Edits to an antibody Fv modelled against an arthropod lipocalin/fatty-acid binding protein

The starting design was an antibody Fv that sat on strands and loops of an arthropod protein of the lipocalin/cytosolic fatty-acid binding family, mainly through heavy CDR-H2. All structures and binding effects here were computed, not measured, and may be mistaken.

Target: MGNAATPTVEITLEGDTYAMKTITAFKTTEIKFKLGEEFEETTADGRVVKSTVTLDGNKMTHSQVGDKEKKEKDSVLLREFTDTEMLMECKVDDIVSKRVYKRQD

Starting design: VH: EVKLQESGGGLVQPGGSLKLSCATSGFDISKYDLYWVRQTPEKRLEWVAYIGVLVFMRYYPDTVKGRFTISRDNAKNTLYLQMSRLKSEDTAMYYCARGGNGREPAYWGQGTTVTVSS VL: DIVLTQSPSSLSASLGDTITITCHASQNVKNFLSWYQQKPGNIPKLLIYKASNLHTGVPSRFSGSGSGTGFTLTISSLQPEDIATYYCQQHLSLPLTFGGGTKLEIK

Modelled complex:
Amino acid sequence: MGNAATPTVEITLEGDTYAMKTITAFKTTEIKFKLGEEFEETTADGRVVKSTVTLDGNKMTHSQVGDKEKKEKDSVLLREFTDTEMLMECKVDDIVSKRVYKRQD
Amino acid sequence: EVKLQESGGGLVQPGGSLKLSCATSGFDISKYDLYWVRQTPEKRLEWVAYIGVLVFMRYYPDTVKGRFTISRDNAKNTLYLQMSRLKSEDTAMYYCARGGNGREPAYWGQGTTVTVSS
Amino acid sequence: DIVLTQSPSSLSASLGDTITITCHASQNVKNFLSWYQQKPGNIPKLLIYKASNLHTGVPSRFSGSGSGTGFTLTISSLQPEDIATYYCQQHLSLPLTFGGGTKLEIK
Repeated sequence: MGNAATPTVEITLEGDTYAMKTITAFKTTEIKFKLGEEFEETTADGRVVKSTVTLDGNKMTHSQVGDKEKKEKDSVLLREFTDTEMLMECKVDDIVSKRVYKRQD
Repeated sequence: EVKLQESGGGLVQPGGSLKLSCATSGFDISKYDLYWVRQTPEKRLEWVAYIGVLVFMRYYPDTVKGRFTISRDNAKNTLYLQMSRLKSEDTAMYYCARGGNGREPAYWGQGTTVTVSS
Repeated sequence: DIVLTQSPSSLSASLGDTITITCHASQNVKNFLSWYQQKPGNIPKLLIYKASNLHTGVPSRFSGSGSGTGFTLTISSLQPEDIATYYCQQHLSLPLTFGGGTKLEIK
């Protein structure tokens, strides 16, 4: 895809709940979570997964556990934040994909 | 045992600058939100800076925005507050604090006094 | 900005009494309200977080209640060491704000 605009990420915090919005050329998604607490998430491709998000410094680990009854695979999204960007790595088994997002306030 | 200790306060003229330090021990600083809160001579408590676990999450009230900068050095277990263009109304006891179970400022240091006087 | 109004501003009570201090928020803060104790000459110390949870090491004679815009700190069986100023604080949204304090004296 020739991307005319860099994908962006916005993170806000209200009380103890994070809201993370990701904005690409064709899609905007949002998840809300408390660190370390499992929540239900619908992925962009329509899977319903059990997710947990944790932080270690500027590194966020976002685990997605697939429905074993449907033989859906697990995925892990690793996000590293700088002052201006987020680098995201998505791992499913041995397959790794990477994206760069610009941070929005 | 959670400990925080501020340093770097003092007397400074209006328009001056000062950098406060907060040495921490007894916890992994990288896992927690961190705060600066000040107490005025009138005993009012005022929040002045926040830095999140994600270090780009830095927030300030309008009263200090653009003049104060919070930062953290996780490797040195230290929190900082850089203050510039100081005004007489910035005179206060400055506390650093670690977030608690509800994310509130829960564990406070002993404070360091900043006096802005001409 | 969310304004927190404490009532009363000062109060005098006897040892053994039960007293209440209120905190009114100008906007709904859900349960993101904390209470702090500052004894004379000392630093503020957390008593109650998320409206009703005791912070570690706080005696059970302290309790908090409320949600939304109205909150109460209750101190039962007052002890001499309870002489302090008490502050409420909201952390639902920025800017984080504190109440003006309630000064407790024991006669």

Numbering is sequential along each chain. Binder residues are marked heavy or light, and all other residues belong to the target. Heavy V53 to M57 lay across I11, T12, L55, G57, N58, F81 and R103, and heavy R58 paired with D83. Heavy R103 and light F32, K50 and L92 gathered around the stretch from L13 to D16. Each design was compared with the reference, the best design up to that point.

(1) The edit was R to Y at heavy position 103, in CDR-H3, where the arginine rested against L13 and D16. The design came out ahead in the prediction and became the reference. Tyrosine kept both partners, and heavy M57 now reached Y18. An uncharged residue may have suited the neighbouring leucine better, since arginine had made no salt bridge with D16 to justify its charge.

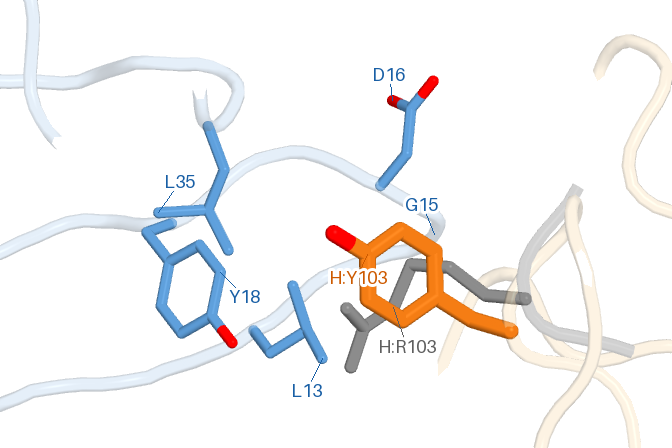
Heavy R to Y at position 103 near L13, D16 and Y18, with the old side chain gray, the new one orange and target residues blue. Here and below, any dashes link polar atoms that lie close in one sampled model; the text follows the consensus of the predictions, so the two can differ.

(2) Heavy R58 in CDR-H2, which formed a salt bridge with D83 and lay near the like-charged R103, was changed to E. The edit was predicted to weaken binding and was dropped. Glutamate put a negative charge beside D83, probably turning attraction into repulsion.

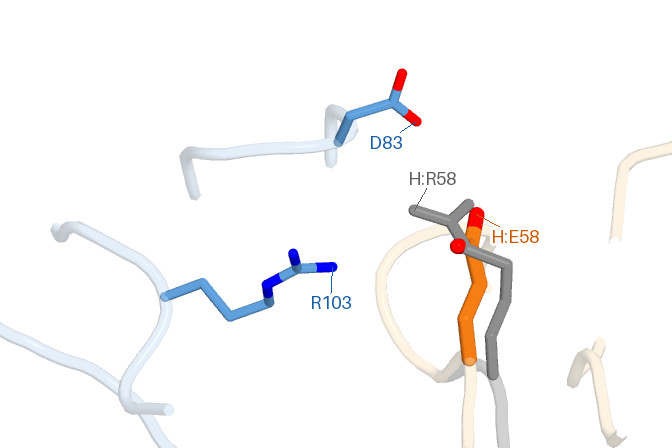
Heavy R to E at position 58, with D83 and R103.

(3) Two edits were made in light CDR-L3: L to Q at position 92 and L to W at position 96. Light L92 had a backbone hydrogen bond with G15, while light L96 had no lasting contact. The modelled interaction got stronger, and both edits entered the reference. The glutamine only brushed L13, E14 and G15, and the tryptophan grazed L13. Light H91 took over the bond to G15, and heavy F56 traded I11 for E85, suggesting a small resettling of the interface.

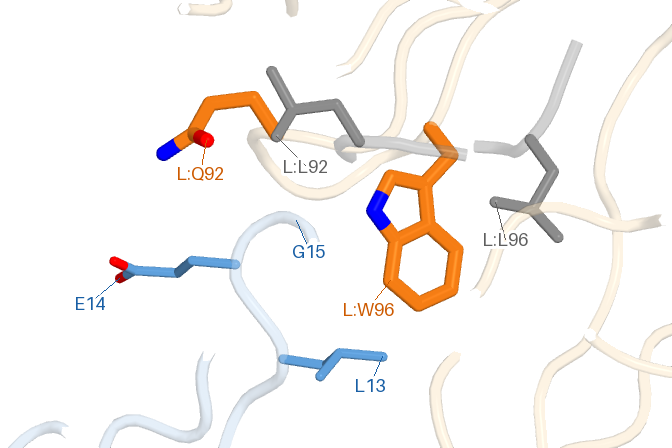
Light L to Q at position 92 and L to W at position 96, with L13, E14 and G15.

(4) Light W96, in faint contact with L13, was returned to L. The prediction was essentially unchanged, and the reference kept tryptophan. Leucine again made no lasting contact, so the previous gain probably came mostly from light Q92.

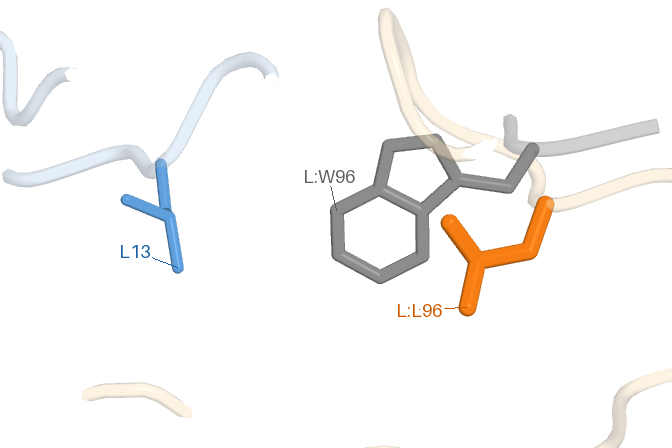
Light W to L at position 96, with L13.

(5) The edits were L to A at heavy position 54 and Y to H at heavy position 103. The leucine lay against L55, N58 and F81, and the tyrosine against L13 and D16. This design came out far behind in the prediction and was set aside. Histidine kept the tyrosine's partners, but alanine reached only L55. Heavy V53 also lost L55 and G57, and heavy V55 lost its hydrogen bond to N58. An underfilled hydrophobic patch was a plausible cause, although the edits were not separated.

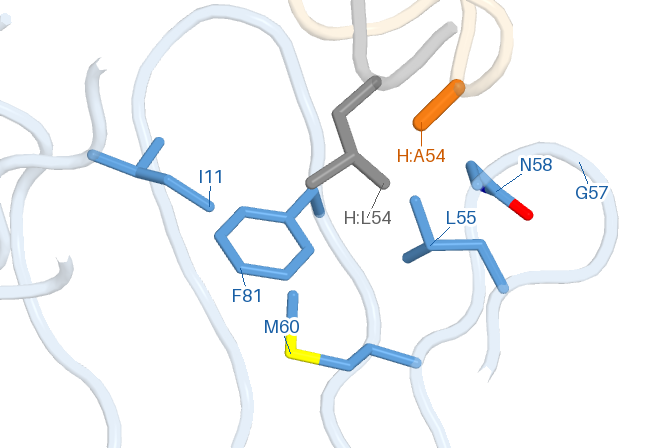
Heavy L to A at position 54, with L55, N58 and F81.

(6) Heavy Y103, resting on L13 and D16, was changed to T. Predicted binding stayed about level, and tyrosine was retained. Threonine only skimmed G15 and D16, and heavy M57 lost T12. The ring thus seemed dispensable, and the first gain may have owed more to removing arginine than to adding tyrosine.

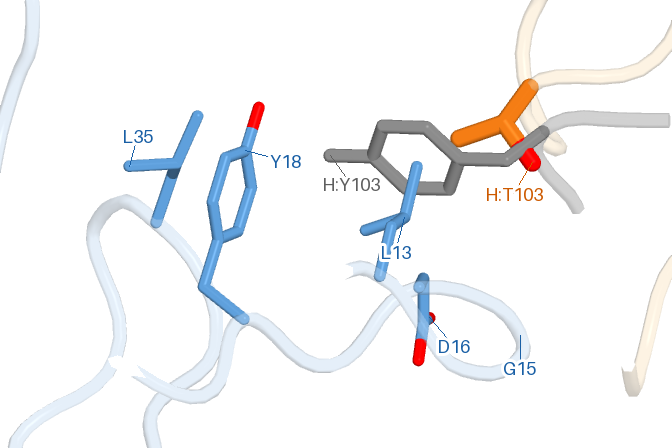
Heavy Y to T at position 103, with L13, G15 and D16.

(7) Heavy L54, in contact with L55, N58 and F81, was changed to F. The modelled interaction got much weaker, and leucine stayed. The ring kept L55 and F81 and reached I11, Y18 and M60, but heavy V55 came away from N58 and heavy V53 from G57. The extra bulk probably displaced the neighbouring part of CDR-H2, at a cost the new packing did not repay.

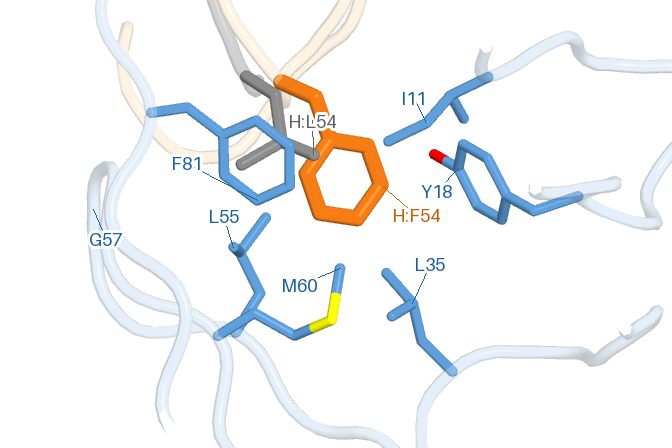
Heavy L to F at position 54, with I11, Y18, L55, M60 and F81.

(8) In CDR-H2, the edits were Y to F at heavy position 50 and Y to R at heavy position 59. The first tyrosine grazed L13, and the second hydrogen-bonded to the I11 backbone. Together the edits were expected to hurt considerably, and neither was kept. Both new residues preserved those contacts, yet heavy V55 lost N58 and heavy F56 lost V9. The local contacts did not explain the drop or show which edit caused it.

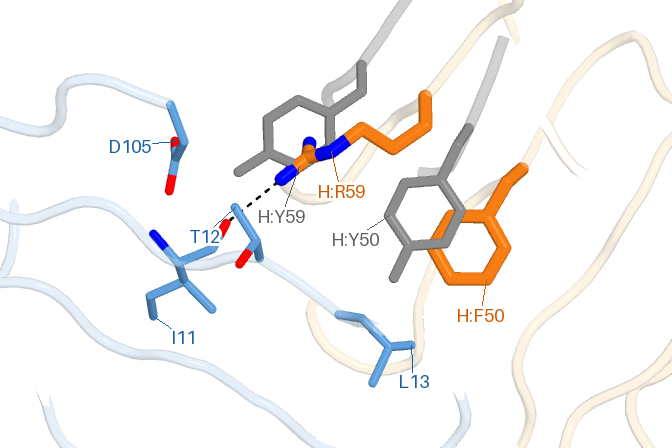
Heavy Y to F at position 50 and Y to R at position 59, with I11, T12 and L13.

(9) This design combined M to L at heavy position 57 with Q to L at light position 92. The methionine lay across I11, T12 and Y18, and the glutamine lightly touched L13, E14 and G15. The pair was predicted to weaken binding and was discarded. Light L92 regained E14 and its backbone bond with G15, but heavy L57 held only I11, and heavy V55 lost N58. Branched leucine may have lacked methionine's reach, though undoing the light-chain edit could also have contributed.

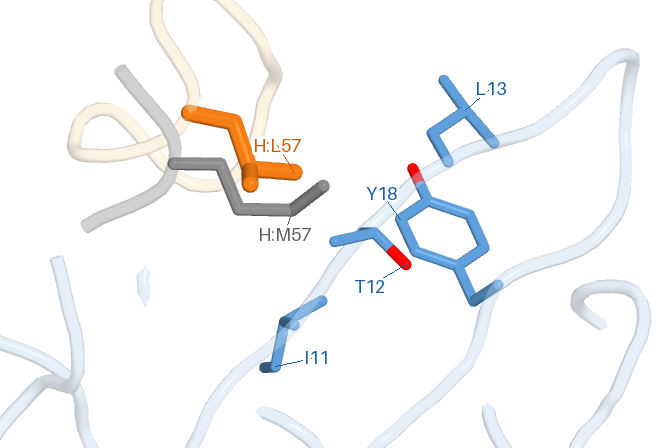
Heavy M to L at position 57, with I11, T12 and Y18.

(10) The edits were G to P at heavy position 102, in CDR-H3, and F to I at light position 32, in CDR-L1. The glycine brushed G15, and the phenylalanine covered G15 and D16. The prediction placed this design far behind, so the reference stood. Proline made no lasting contact, isoleucine kept only G15, and heavy F56 lost V9 and T84. A stiffened CDR-H3, the missing ring or both could have been responsible.

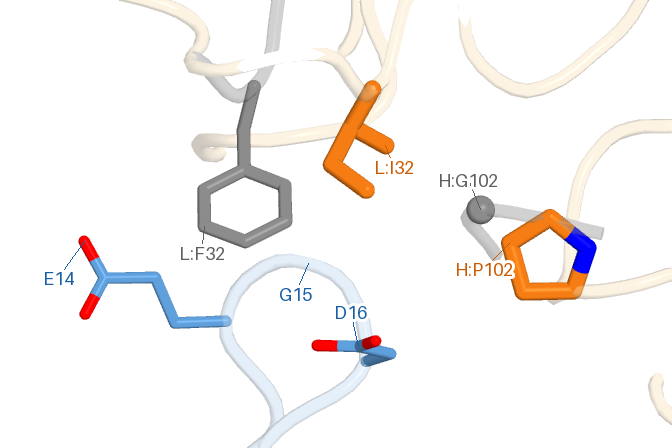
Light F to I at position 32 and heavy G to P at position 102, with E14, G15 and D16.

(11) Here the edits were Y to L at heavy position 50 and G to D at heavy position 102, residues that had grazed L13 and G15 respectively. The modelled interaction got weaker, and both were dropped. Leucine fell short of the target, while aspartate sat close to D16. Repulsion between the acids was a likely contributor, though it was not tested alone.

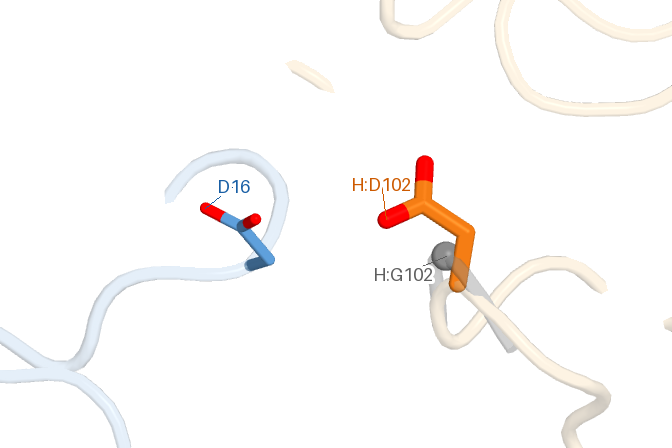
Heavy G to D at position 102, with D16.

(12) Heavy F56 in CDR-H2 was changed to T. It had packed against V9, F81, T84, E85 and R103, with a backbone hydrogen bond to R103. The edit was predicted to weaken binding greatly and was not kept. Threonine touched F81, T82 and R103 but lost the other partners and the hydrogen bond. A small polar side chain apparently could not fill the space the ring had occupied.

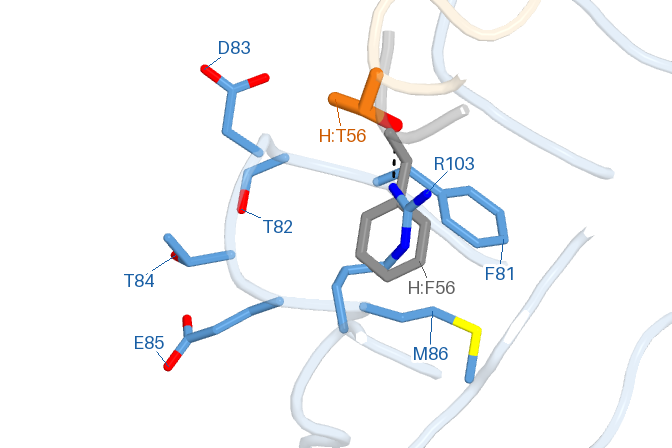
Heavy F to T at position 56, with F81, T82, T84, E85 and R103.

(13) Light F32, lying over G15 and D16, was changed to L. The design came out behind in the prediction, and phenylalanine remained. Like isoleucine earlier, leucine held G15 but not D16, and heavy F56 slipped from V9, T84 and E85. A flat ring probably covered this glycine-containing turn better than a branched chain could.

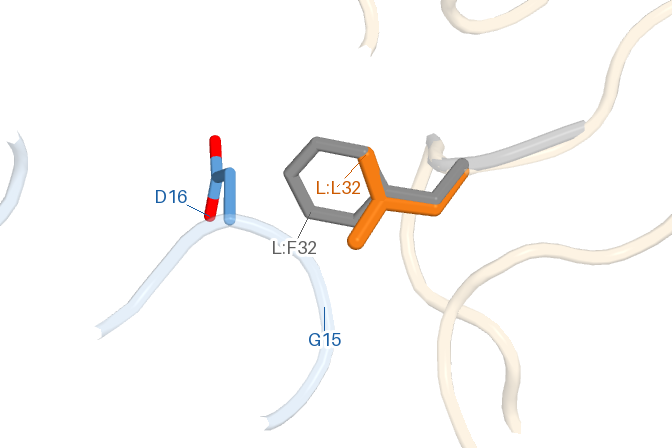
Light F to L at position 32, with G15 and D16 and the old binder laid onto the new pose.

(14) Heavy Y59, hydrogen-bonded to the I11 backbone, was changed to F. This edit was expected to help, and the design became the reference. The ring now packed against T12, and light W96 settled onto L13, although heavy R58 lost its salt bridge with D83 and heavy V55 some packing on N58. Removing the hydroxyl may have let the ring lie closer to the strand, outweighing the lost polar contacts.

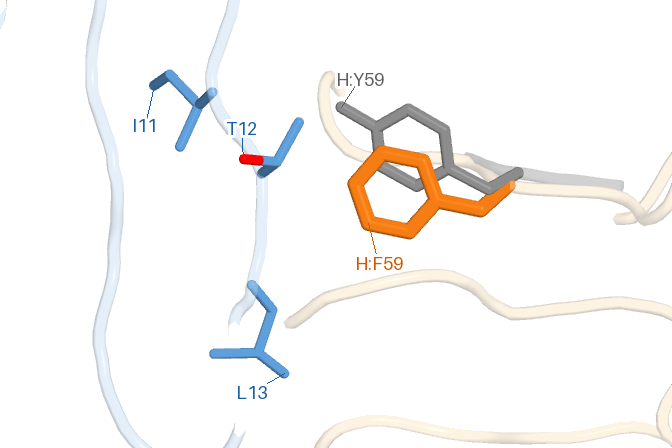
Heavy Y to F at position 59, with I11, T12 and L13.

(15) The edits were V to S at heavy position 53 and L to R at heavy position 54. The valine touched L55 and G57, and the leucine L55, N58 and F81. The modelled interaction became far weaker, and neither edit was kept. The binder shifted on the target: serine made no lasting contact, arginine lay against L55 and G57, and heavy V55 moved onto L55 and F81. The hydrophobic patch seemed to accommodate this polar, charged pair poorly.

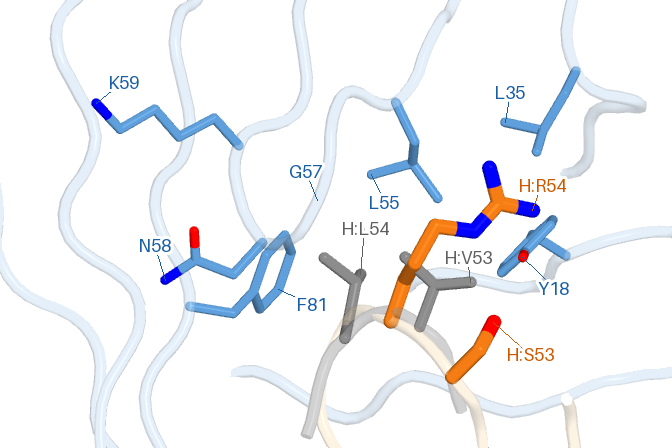
Heavy V to S at position 53 and L to R at position 54, with L55, G57, N58 and F81.

(16) The edits were R to N at heavy position 58 and Y to N at heavy position 103. The arginine hydrogen-bonded to the D83 backbone and, through its own backbone, to R103, while the tyrosine rested on L13 and D16. The pair was expected to hurt and was dropped. Heavy N58 bonded to R103 but not D83, heavy N103 had no lasting contact, and light H91 lost its packing on G15. Either shorter side chain might have loosened the fit.

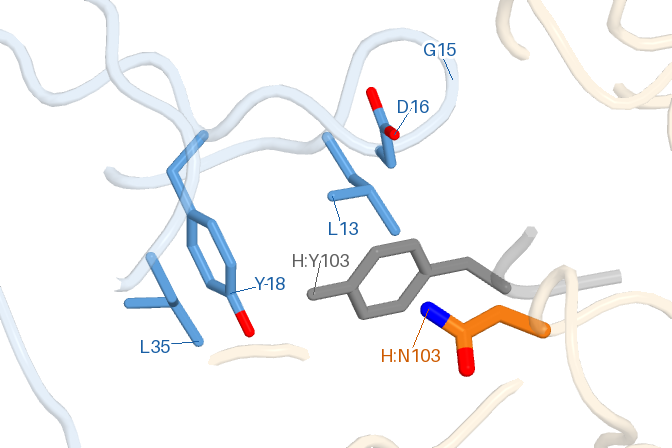
Heavy Y to N at position 103, with L13, G15 and D16.

(17) Heavy V55, which touched D83 and made a backbone hydrogen bond to N58, was changed to S. The prediction hardly moved, and valine was retained. Serine lost D83 but kept the hydrogen bond, suggesting that the backbone mattered more here than the side chain.

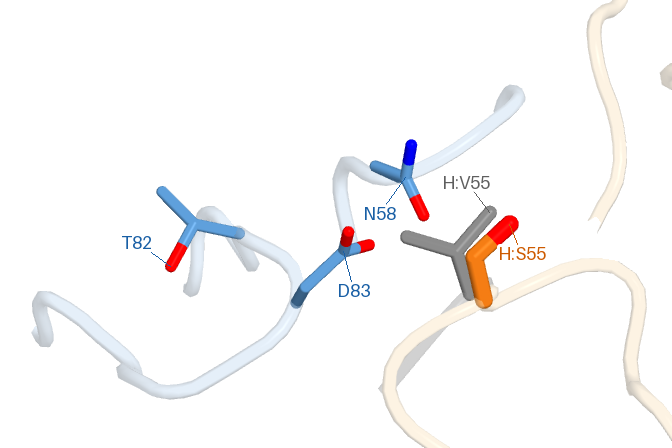
Heavy V to S at position 55, with N58, T82 and D83.

The best design overall was design 14, which came out far ahead of the start in the prediction and had a confidently modelled interface. It carried heavy Y103 and F59 and light Q92 and W96.

Final design: VH: EVKLQESGGGLVQPGGSLKLSCATSGFDISKYDLYWVRQTPEKRLEWVAYIGVLVFMRFYPDTVKGRFTISRDNAKNTLYLQMSRLKSEDTAMYYCARGGNGYEPAYWGQGTTVTVSS VL: DIVLTQSPSSLSASLGDTITITCHASQNVKNFLSWYQQKPGNIPKLLIYKASNLHTGVPSRFSGSGSGTGFTLTISSLQPEDIATYYCQQHQSLPWTFGGGTKLEIK

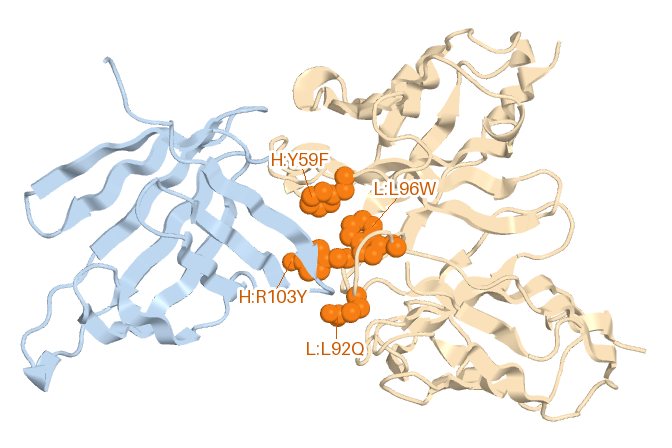
The whole final complex, with the target pale blue, the binder pale orange and side chains that differ from the start as orange spheres.

Against this target, the predictions favored a closely fitted, largely hydrophobic CDR-H2. The clearest preferences were leucine at heavy 54, against L55 and F81, and a large ring at heavy 56, among V9, F81 and R103. Phenylalanine at heavy 59 suited T12 better than tyrosine did. Heavy V53 and M57 added packing, though neither was edited alone, and heavy 55 seemed to contribute mainly its backbone bond to N58.

Around the G15 and D16 turn, the predictions favored an aromatic ring at light 32, an uncharged tyrosine or threonine at heavy 103 and probably glutamine at light 92. Light 96 accepted leucine or tryptophan, and light K50 paired with D16 but was never varied. They disfavored an acid beside D83 and, less certainly, one beside D16, along with extra bulk at heavy 54 and a small polar residue at heavy 56. Designs that made heavy 54 smaller or charged, or replaced heavy G102, also fell behind, though always alongside another edit.